Engineer: The target is a bacterial hydrogenase formation chaperone of the HypC/HybG/HupF family.

Its sequence: MCIGIPARIIELLDAECYLAIAELNGEKRSISIAALVDDEHPAESCVGEWVLVHVGFAVSRLDEAEALQRLALLNELGTIQSTLGTS

The starting design, a 90-residue minibinder: SMEILMTIAELQEILRKLMEESDEVEDEPEELRRLRLFFYFTRDFLREAKYEEDEELLRNVLRKFRKFLKKMKKKLKRIKAEKAAEGGHN

Co-folded model of the target and the binder:
Amino acid sequence: MCIGIPARIIELLDAECYLAIAELNGEKRSISIAALVDDEHPAESCVGEWVLVHVGFAVSRLDEAEALQRLALLNELGTIQSTLGTS
Amino acid sequence: SMEILMTIAELQEILRKLMEESDEVEDEPEELRRLRLFFYFTRDFLREAKYEEDEELLRNVLRKFRKFLKKMKKKLKRIKAEKAAEGGHN
């Protein structure tokens, strides 16, 4: 199953409903940040963070280096599969 | 795991009832629209959750969902009570 796609949270849509806007694959999308919020990490702390998105949910935080590494791997896998599939 | 599948099914039923309850409100004030978005995201996640291979990640997310669905249930009840007071329903 999908391990998620790295995305960057750009802004909150509704903090009380745990909704945010994230950039995912170059496009802005609404996502839920409910899985990230707790007493030590309020919804506002998510803005500007890199996150791993599973089925519309931000399920874990990533460092920028970790996010870029994952994106690089996904691009390589996408390129490899596309090349094999089109060949 | 059986425990995870049972938790998913439990949360799906709770969510289904909340979504049905939210549909009873014909007008959609902004607060209700945002609450419905939360429900839609949760439904979609739970529908796909049984295919998730990372069980530790899934357990952490499902634990938080129970807490947040309870919070959203209270919010929905408040919205409905306010609408009923406006319409003369008590």
């Amino acid at each position: 199953m999908c391990i998620g796609i790295p995305a960057r949270i750009i802004e909150l849509l509704d903090a009380e409903c745990y909704l945010a806007i994230a950039e995912l694959n170059g496009e802005k999308r609404s996502i839920s940040i409910a899985a990230l919020v707790d007493d030590e990490h309020p919804a506002e702390s998510c803005v500007g963070e890199w996150v791993l998105v599973h089925v519309g949910f931000a399920v874990s935080r990533l460092d920028e280096a970790e996010a870029l590494q994952r994106l690089a791997l996904l691009n390589e896998l996408g390129t490899i599969q596309s090349t094999l599939g089109t060949s | 795991s059986m425990e995870i599948l049972m938790t998913i099914a439990e949360l799906q039923e709770i969510l289904r009832k909340l979504m049905e309850e939210s549909d009873e409100v014909e007008d959609e004030p902004e607060e209700l629209r945002r609450l419905r978005l939360f429900f839609y995201f949760t439904r979609d996640f739970l529908r796909e959750a049984k295919y998730e291979e990372d069980e530790e990640l899934l357990r952490n997310v499902l634990r938080k969902f129970r807490k947040f669905l309870k919070k959203m249930k209270k919010k929905l009840k408040r919205i409905k009570a306010e609408k009923a007071a406006e319409g003369g329903h008590n």

Where does the binder sit?

Analyst: Its second and third helices lie across target strands, neighboring loops and a short stretch of helix. The site includes hydrophobic residues such as Y18, L19, A35 and F57, along with acidic D14 and E16. All the structures and binding effects discussed here are computed, not measured.

Engineer: Each mutation is made on the working design, the best so far, which for now is the start. Binder F45, in the second helix, rests against target F57. Could F to W at position 45 give a tighter hold?

Analyst: No, the predicted hold stays similar, so phenylalanine remains. Tryptophan also meets F57, which suggests that a larger aromatic ring can do the same job.

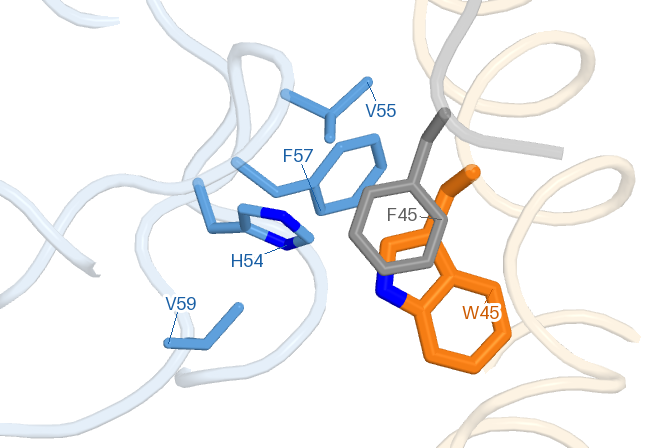
F to W at position 45 near target H54, V55, F57 and V59, with the old side chain gray, the new one orange and target residues blue. Only one of the repeated predictions is pictured each time, with dashes for its possible hydrogen bonds; only those that persist from model to model count as bonds in the text.

Engineer: Binder R34, in the same helix, touches target L13, D14, C17 and L19, with a salt bridge to D14 and a hydrogen bond to the L13 backbone. Is R to S at position 34 a gain or a loss?

Analyst: Seemingly neither; the prediction is a wash, and arginine stays. Serine hydrogen-bonds to D14 and touches C17, so the salt bridge appears dispensable.

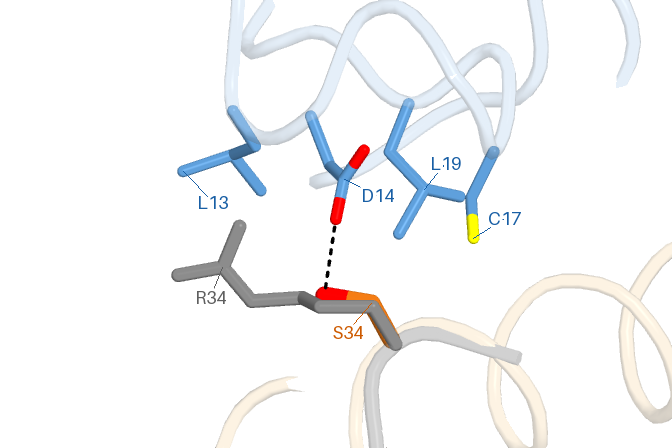
R to S at position 34, with target L13, D14, C17 and L19.

Engineer: Binder F65 meets target F57 from the third helix. Does F to R at position 65 outperform the working design?

Analyst: No, it is predicted to underperform badly, and no reliable bound arrangement emerges. A charged group probably makes a poor replacement for a ring here, since burying it means stripping away its water.

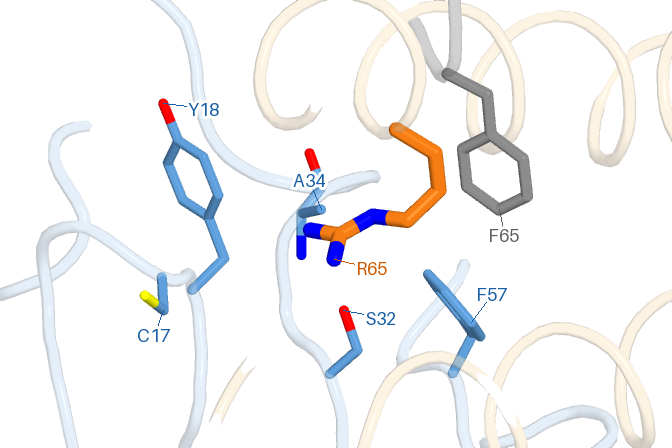
F to R at position 65, laid onto the working design's pose, with target C17, Y18, S32, A34 and F57.

Engineer: Binder E48, in the second helix, leans on target V55. Could E to D at position 48 tighten the hold?

Analyst: No, a looser hold is expected, with the binder's placement uncertain. Aspartate keeps the charge but is a carbon shorter, so reaching V55 may be what matters.

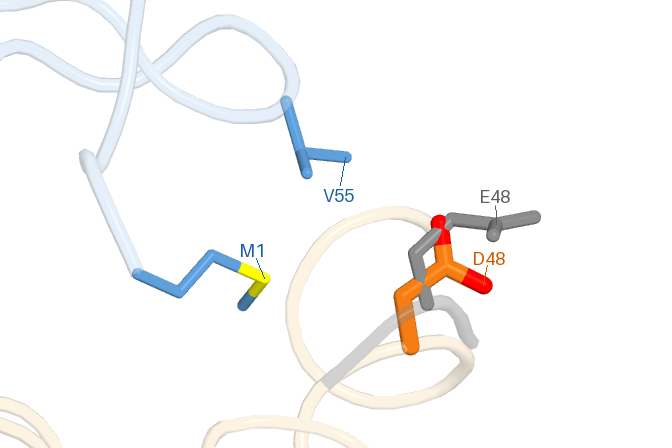
E to D at position 48, with target M1 and V55.

Engineer: Binder L35, also in the second helix, only grazes target C17. Is L to R at position 35 a gain or a loss?

Analyst: Seemingly a large loss, and the predicted complex is too uncertain to read. So faint a contact doesn't explain that. Leucine might help the binder's own helices pack together.

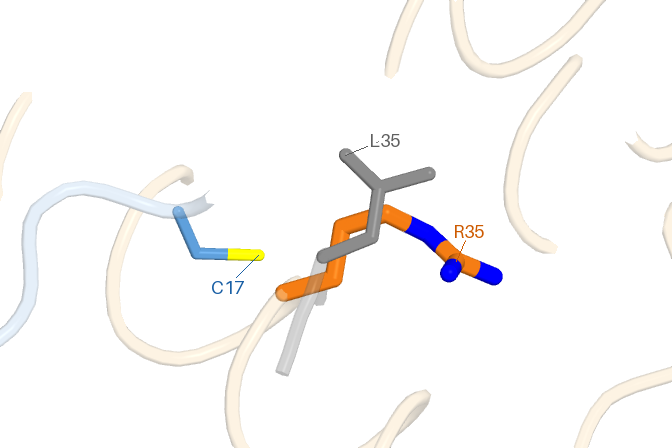
L to R at position 35, beside target C17.

Engineer: Back to binder R34, with its bonds to target D14 and the L13 backbone. Does R to K at position 34 outperform the working design?

Analyst: No, it underperforms in the prediction, and its contacts can't be trusted. Keeping the positive charge is apparently not enough, though why lysine fares worse than serine is unclear.

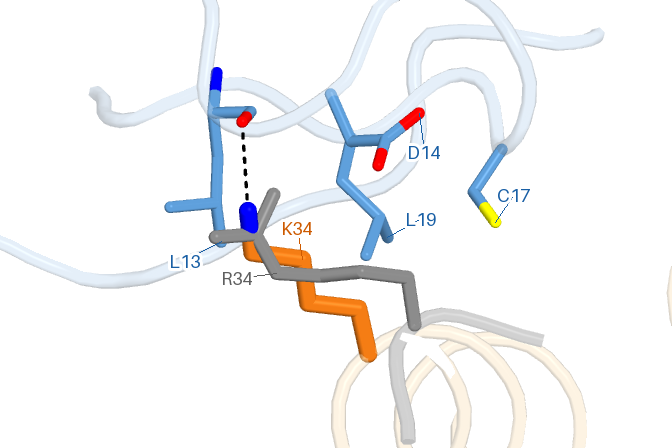
R to K at position 34, with target L13, D14, C17 and L19.

Engineer: Could F to V at position 45, replacing the binder ring that lies on target F57, give a tighter hold?

Analyst: No, the computed hold is far looser, with no dependable docking. Valine is probably too short to fill the ring's space, and branching next to the backbone also suits a helix poorly.

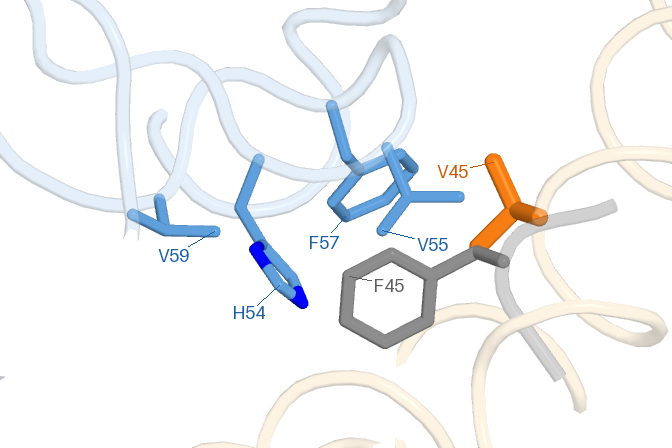
F to V at position 45, with target H54, V55, F57 and V59.

Engineer: Binder K64, in the third helix, lies against target A35 and hydrogen-bonds to its backbone. Is K to Y at position 64 a gain or a loss?

Analyst: A heavy predicted loss, leaving the binder's position in doubt. A bulky, rigid ring likely cannot reproduce the way flexible lysine reaches that backbone.

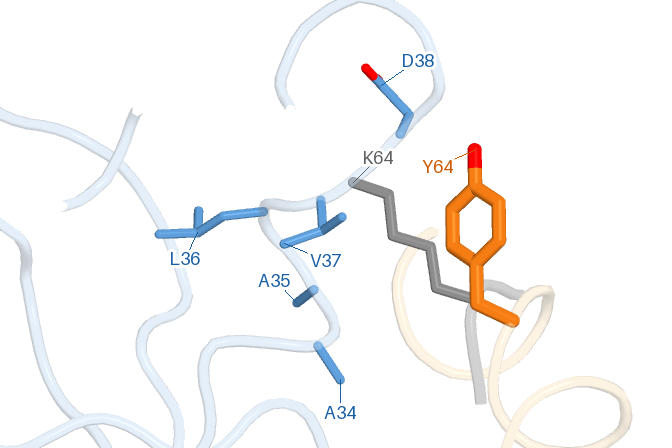
K to Y at position 64, with target A34, A35, L36, V37 and D38.

Engineer: Binder Y51, at the end of the second helix, touches target M1. Does Y to H at position 51 outperform the working design?

Analyst: No, they are predicted to perform alike, and tyrosine stays. Histidine makes no lasting contact with the target, so touching M1 seems to contribute little.

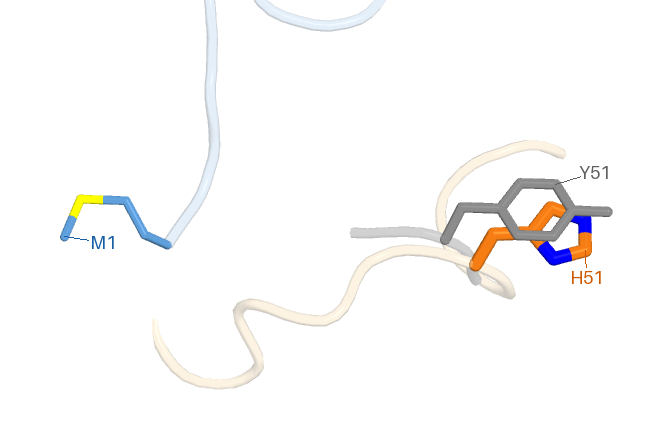
Y to H at position 51, beside target M1.

Engineer: Take binder F45 again, next to target F57. Could F to L at position 45 tighten the hold?

Analyst: No, the modelled hold is looser, though the drop is smaller than with valine. The bound geometry is unresolved, but leucine may fill part of the space while lacking a ring's broad face.

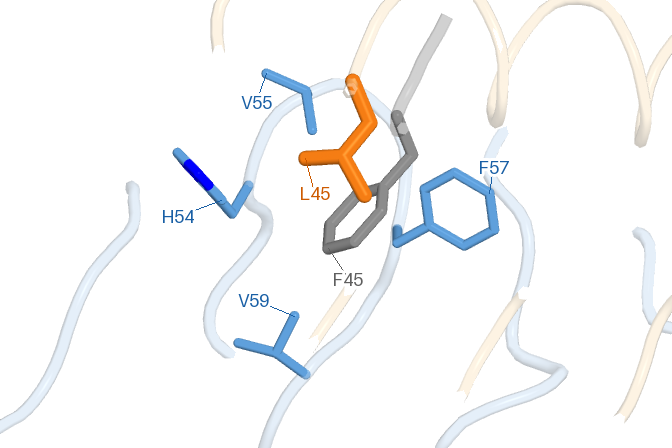
F to L at position 45, with target H54, V55, F57 and V59.

Engineer: Binder K71, in the third helix, hydrogen-bonds to target Y18. Is K to V at position 71 a gain or a loss?

Analyst: Seemingly a loss, with no convincing complex predicted. Valine's short, nonpolar side chain cannot make that hydrogen bond, which is a plausible cause.

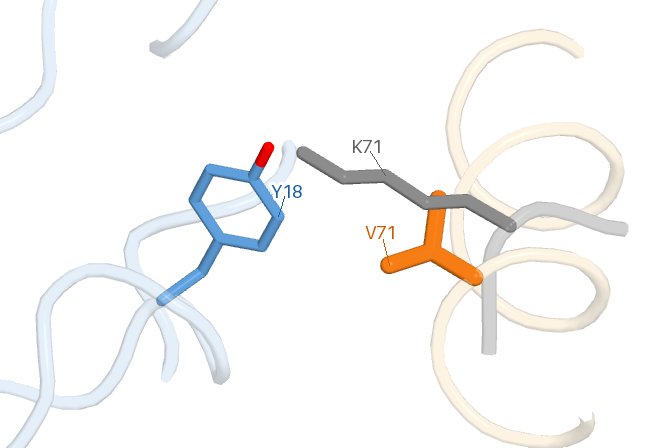
K to V at position 71, beside target Y18.

Engineer: Binder L37, in the second helix, nestles against target L19. Does L to V at position 37 outperform the working design?

Analyst: No, it is expected to underperform, and how it would sit is unclear. Both side chains are hydrophobic, but valine may fall short of L19 or weaken the helix.

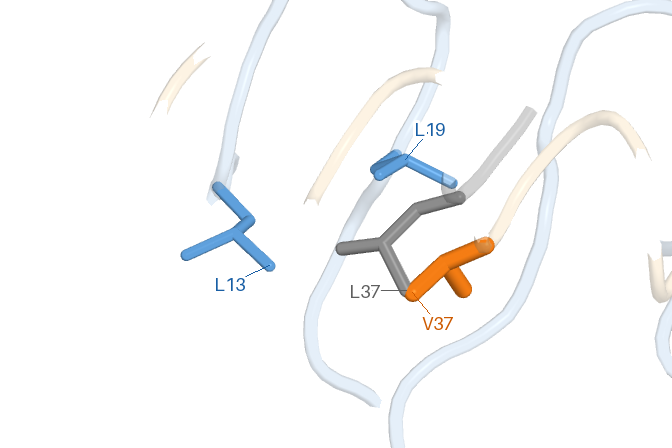
L to V at position 37, with target L13 and L19.

Engineer: Binder F41, a turn farther along, spreads over target L19, S30, I31, S32, G56 and F57. Could F to L at position 41 give a tighter hold?

Analyst: Yes, a tighter hold is predicted, and this becomes the working design. Leucine touches just I31 and S32. Elsewhere, binder T42 now reaches target F57, while binder R34 loses its hydrogen bond to the L13 backbone. The ring may have been crowding the interface, with leucine letting the helix settle more comfortably. Touching more of the target need not mean fitting it better.

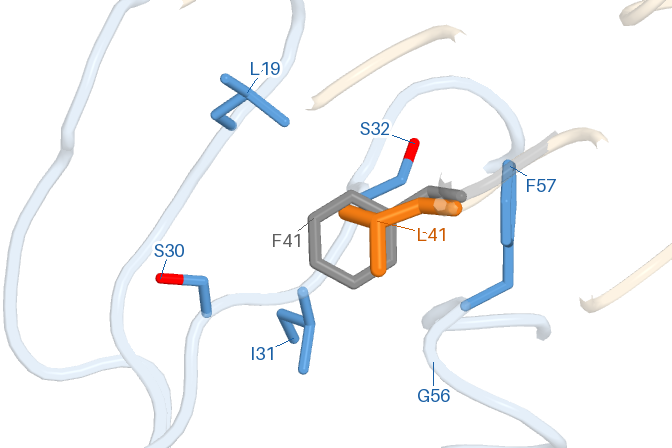
F to L at position 41, with target L19, S30, I31, S32, G56 and F57.

Engineer: With L41 in place, binder R34 lies against target L13, D14 and L19. Is R to Y at position 34 a gain or a loss?

Analyst: Seemingly neither; predicted binding is about level, so arginine stays. Tyrosine keeps those partners and adds target C17, while binder F38 loses touch with target Y18. The changes may offset each other.

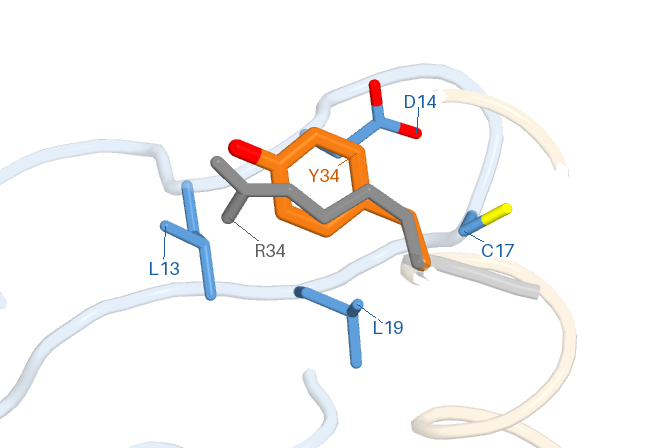
R to Y at position 34, with target L13, D14, C17 and L19.

Engineer: Starting from those same arginine contacts, does R to K at position 34 outperform the working design now that it carries L41?

Analyst: No, it is again predicted to underperform. Lysine forms a salt bridge with target D14 and touches L19, but misses L13. Binder E53 picks up target C2, and binder F38 lets go of target C17. The salt bridge apparently doesn't make up for the lost packing, although missing L13 cannot be the whole reason, since serine misses it too.

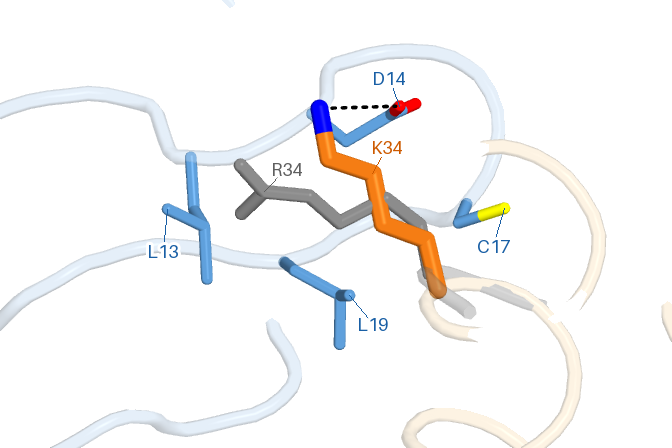
R to K at position 34, with target L13, D14, C17 and L19.

Engineer: Binder E52, in the loop between the second and third helices, hydrogen-bonds to target H54. Could E to W at position 52 tighten the hold?

Analyst: No, the computed hold stays similar, and the mutation is not kept. Tryptophan lies against target C2 and V59 instead. Binder R34 regains its bond to the L13 backbone, but binder L57 loses V59, so the big ring may simply trade one contact for another.

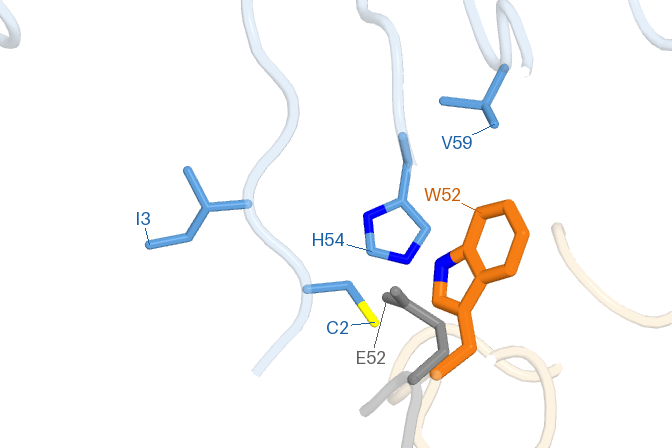
E to W at position 52, with target C2, I3, H54 and V59.

Engineer: Binder M72, in the third helix, covers target C17 and Y18. Is M to S at position 72 a gain or a loss?

Analyst: A large predicted loss, with no trustworthy placement on the target. Small, polar serine probably leaves a gap where methionine supplies hydrophobic packing.

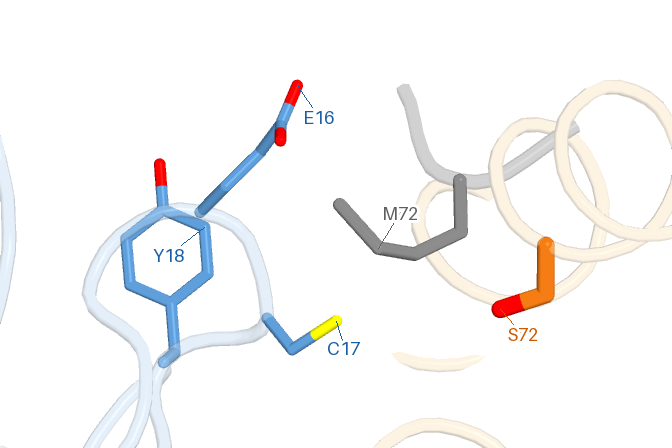
M to S at position 72, with target E16, C17 and Y18.

Engineer: In the working design, binder F45 touches target H54 as well as F57. Does F to M at position 45 outperform it?

Analyst: No, it underperforms in the prediction. Methionine keeps F57 but not H54, and binder L35, F38 and L57 lose contact with target C17, Y18 and V59, respectively. Together with the other substitutions here, this suggests that an aromatic ring helps seat the wider interface.

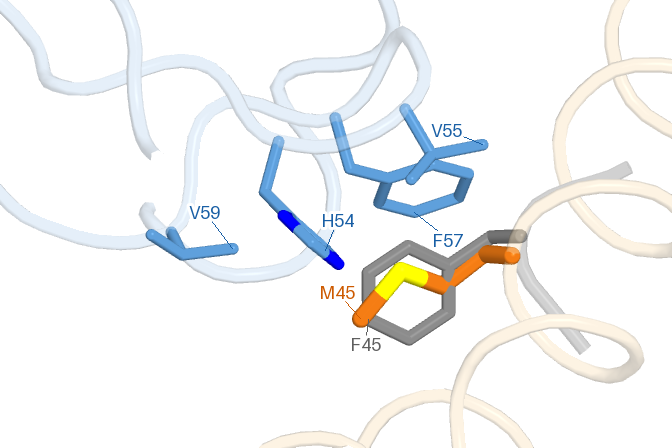
F to M at position 45, with target H54, V55, F57 and V59.

Engineer: Return to binder E52 and its hydrogen bond to target H54. Could E to M at position 52 give a tighter hold?

Analyst: Yes, the predicted hold is far tighter, and the mutation joins the working design. Methionine packs against H54 in place of the hydrogen bond, and binder F45 gains contact with target V59. A flexible, uncharged side chain probably tucks in here more easily than glutamate. Hydrophobicity alone seems insufficient, since tryptophan brings no gain.

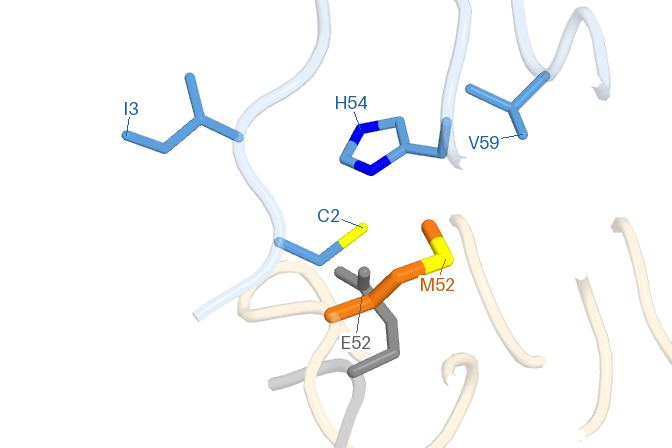
E to M at position 52, with target C2, I3, H54 and V59.

Engineer: Which design comes out best overall?

Analyst: The one combining F to L at position 41 with E to M at position 52. It is predicted to bind far better than the start, and its interface is modelled with confidence.

Its sequence: SMEILMTIAELQEILRKLMEESDEVEDEPEELRRLRLFFYLTRDFLREAKYMEDEELLRNVLRKFRKFLKKMKKKLKRIKAEKAAEGGHN

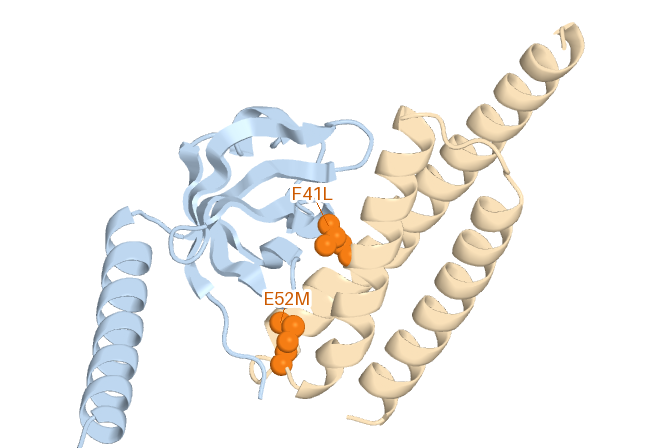
The whole final complex, with the target pale blue, the binder pale orange and the changed side chains, L41 and M52, as orange spheres.

Engineer: What does this target want from a binder?

Analyst: The predictions favor aromatic rings against target F57: phenylalanine or tryptophan at binder position 45, and phenylalanine at 65. They prefer leucine to phenylalanine at 41, facing target I31 and S32, and methionine at 52, against H54. Around target C17, Y18 and L19, they favor keeping the binder's hydrophobic L35, L37 and M72. Long polar side chains also appear useful, with binder K64 bonding to the A35 backbone, K71 bonding to Y18 and E48 reaching V55.

Binder position 51 tolerates histidine, and 34 accepts serine or tyrosine, though lysine is disfavored there. The predictions also argue against arginine at 35 or 65, tyrosine at 64, nonaromatic replacements at 45, and shorter side chains at 37, 48, 71 or 72. Most of those warnings rest on a single substitution, but together they suggest that reach and shape matter even when charge or hydrophobic character is preserved.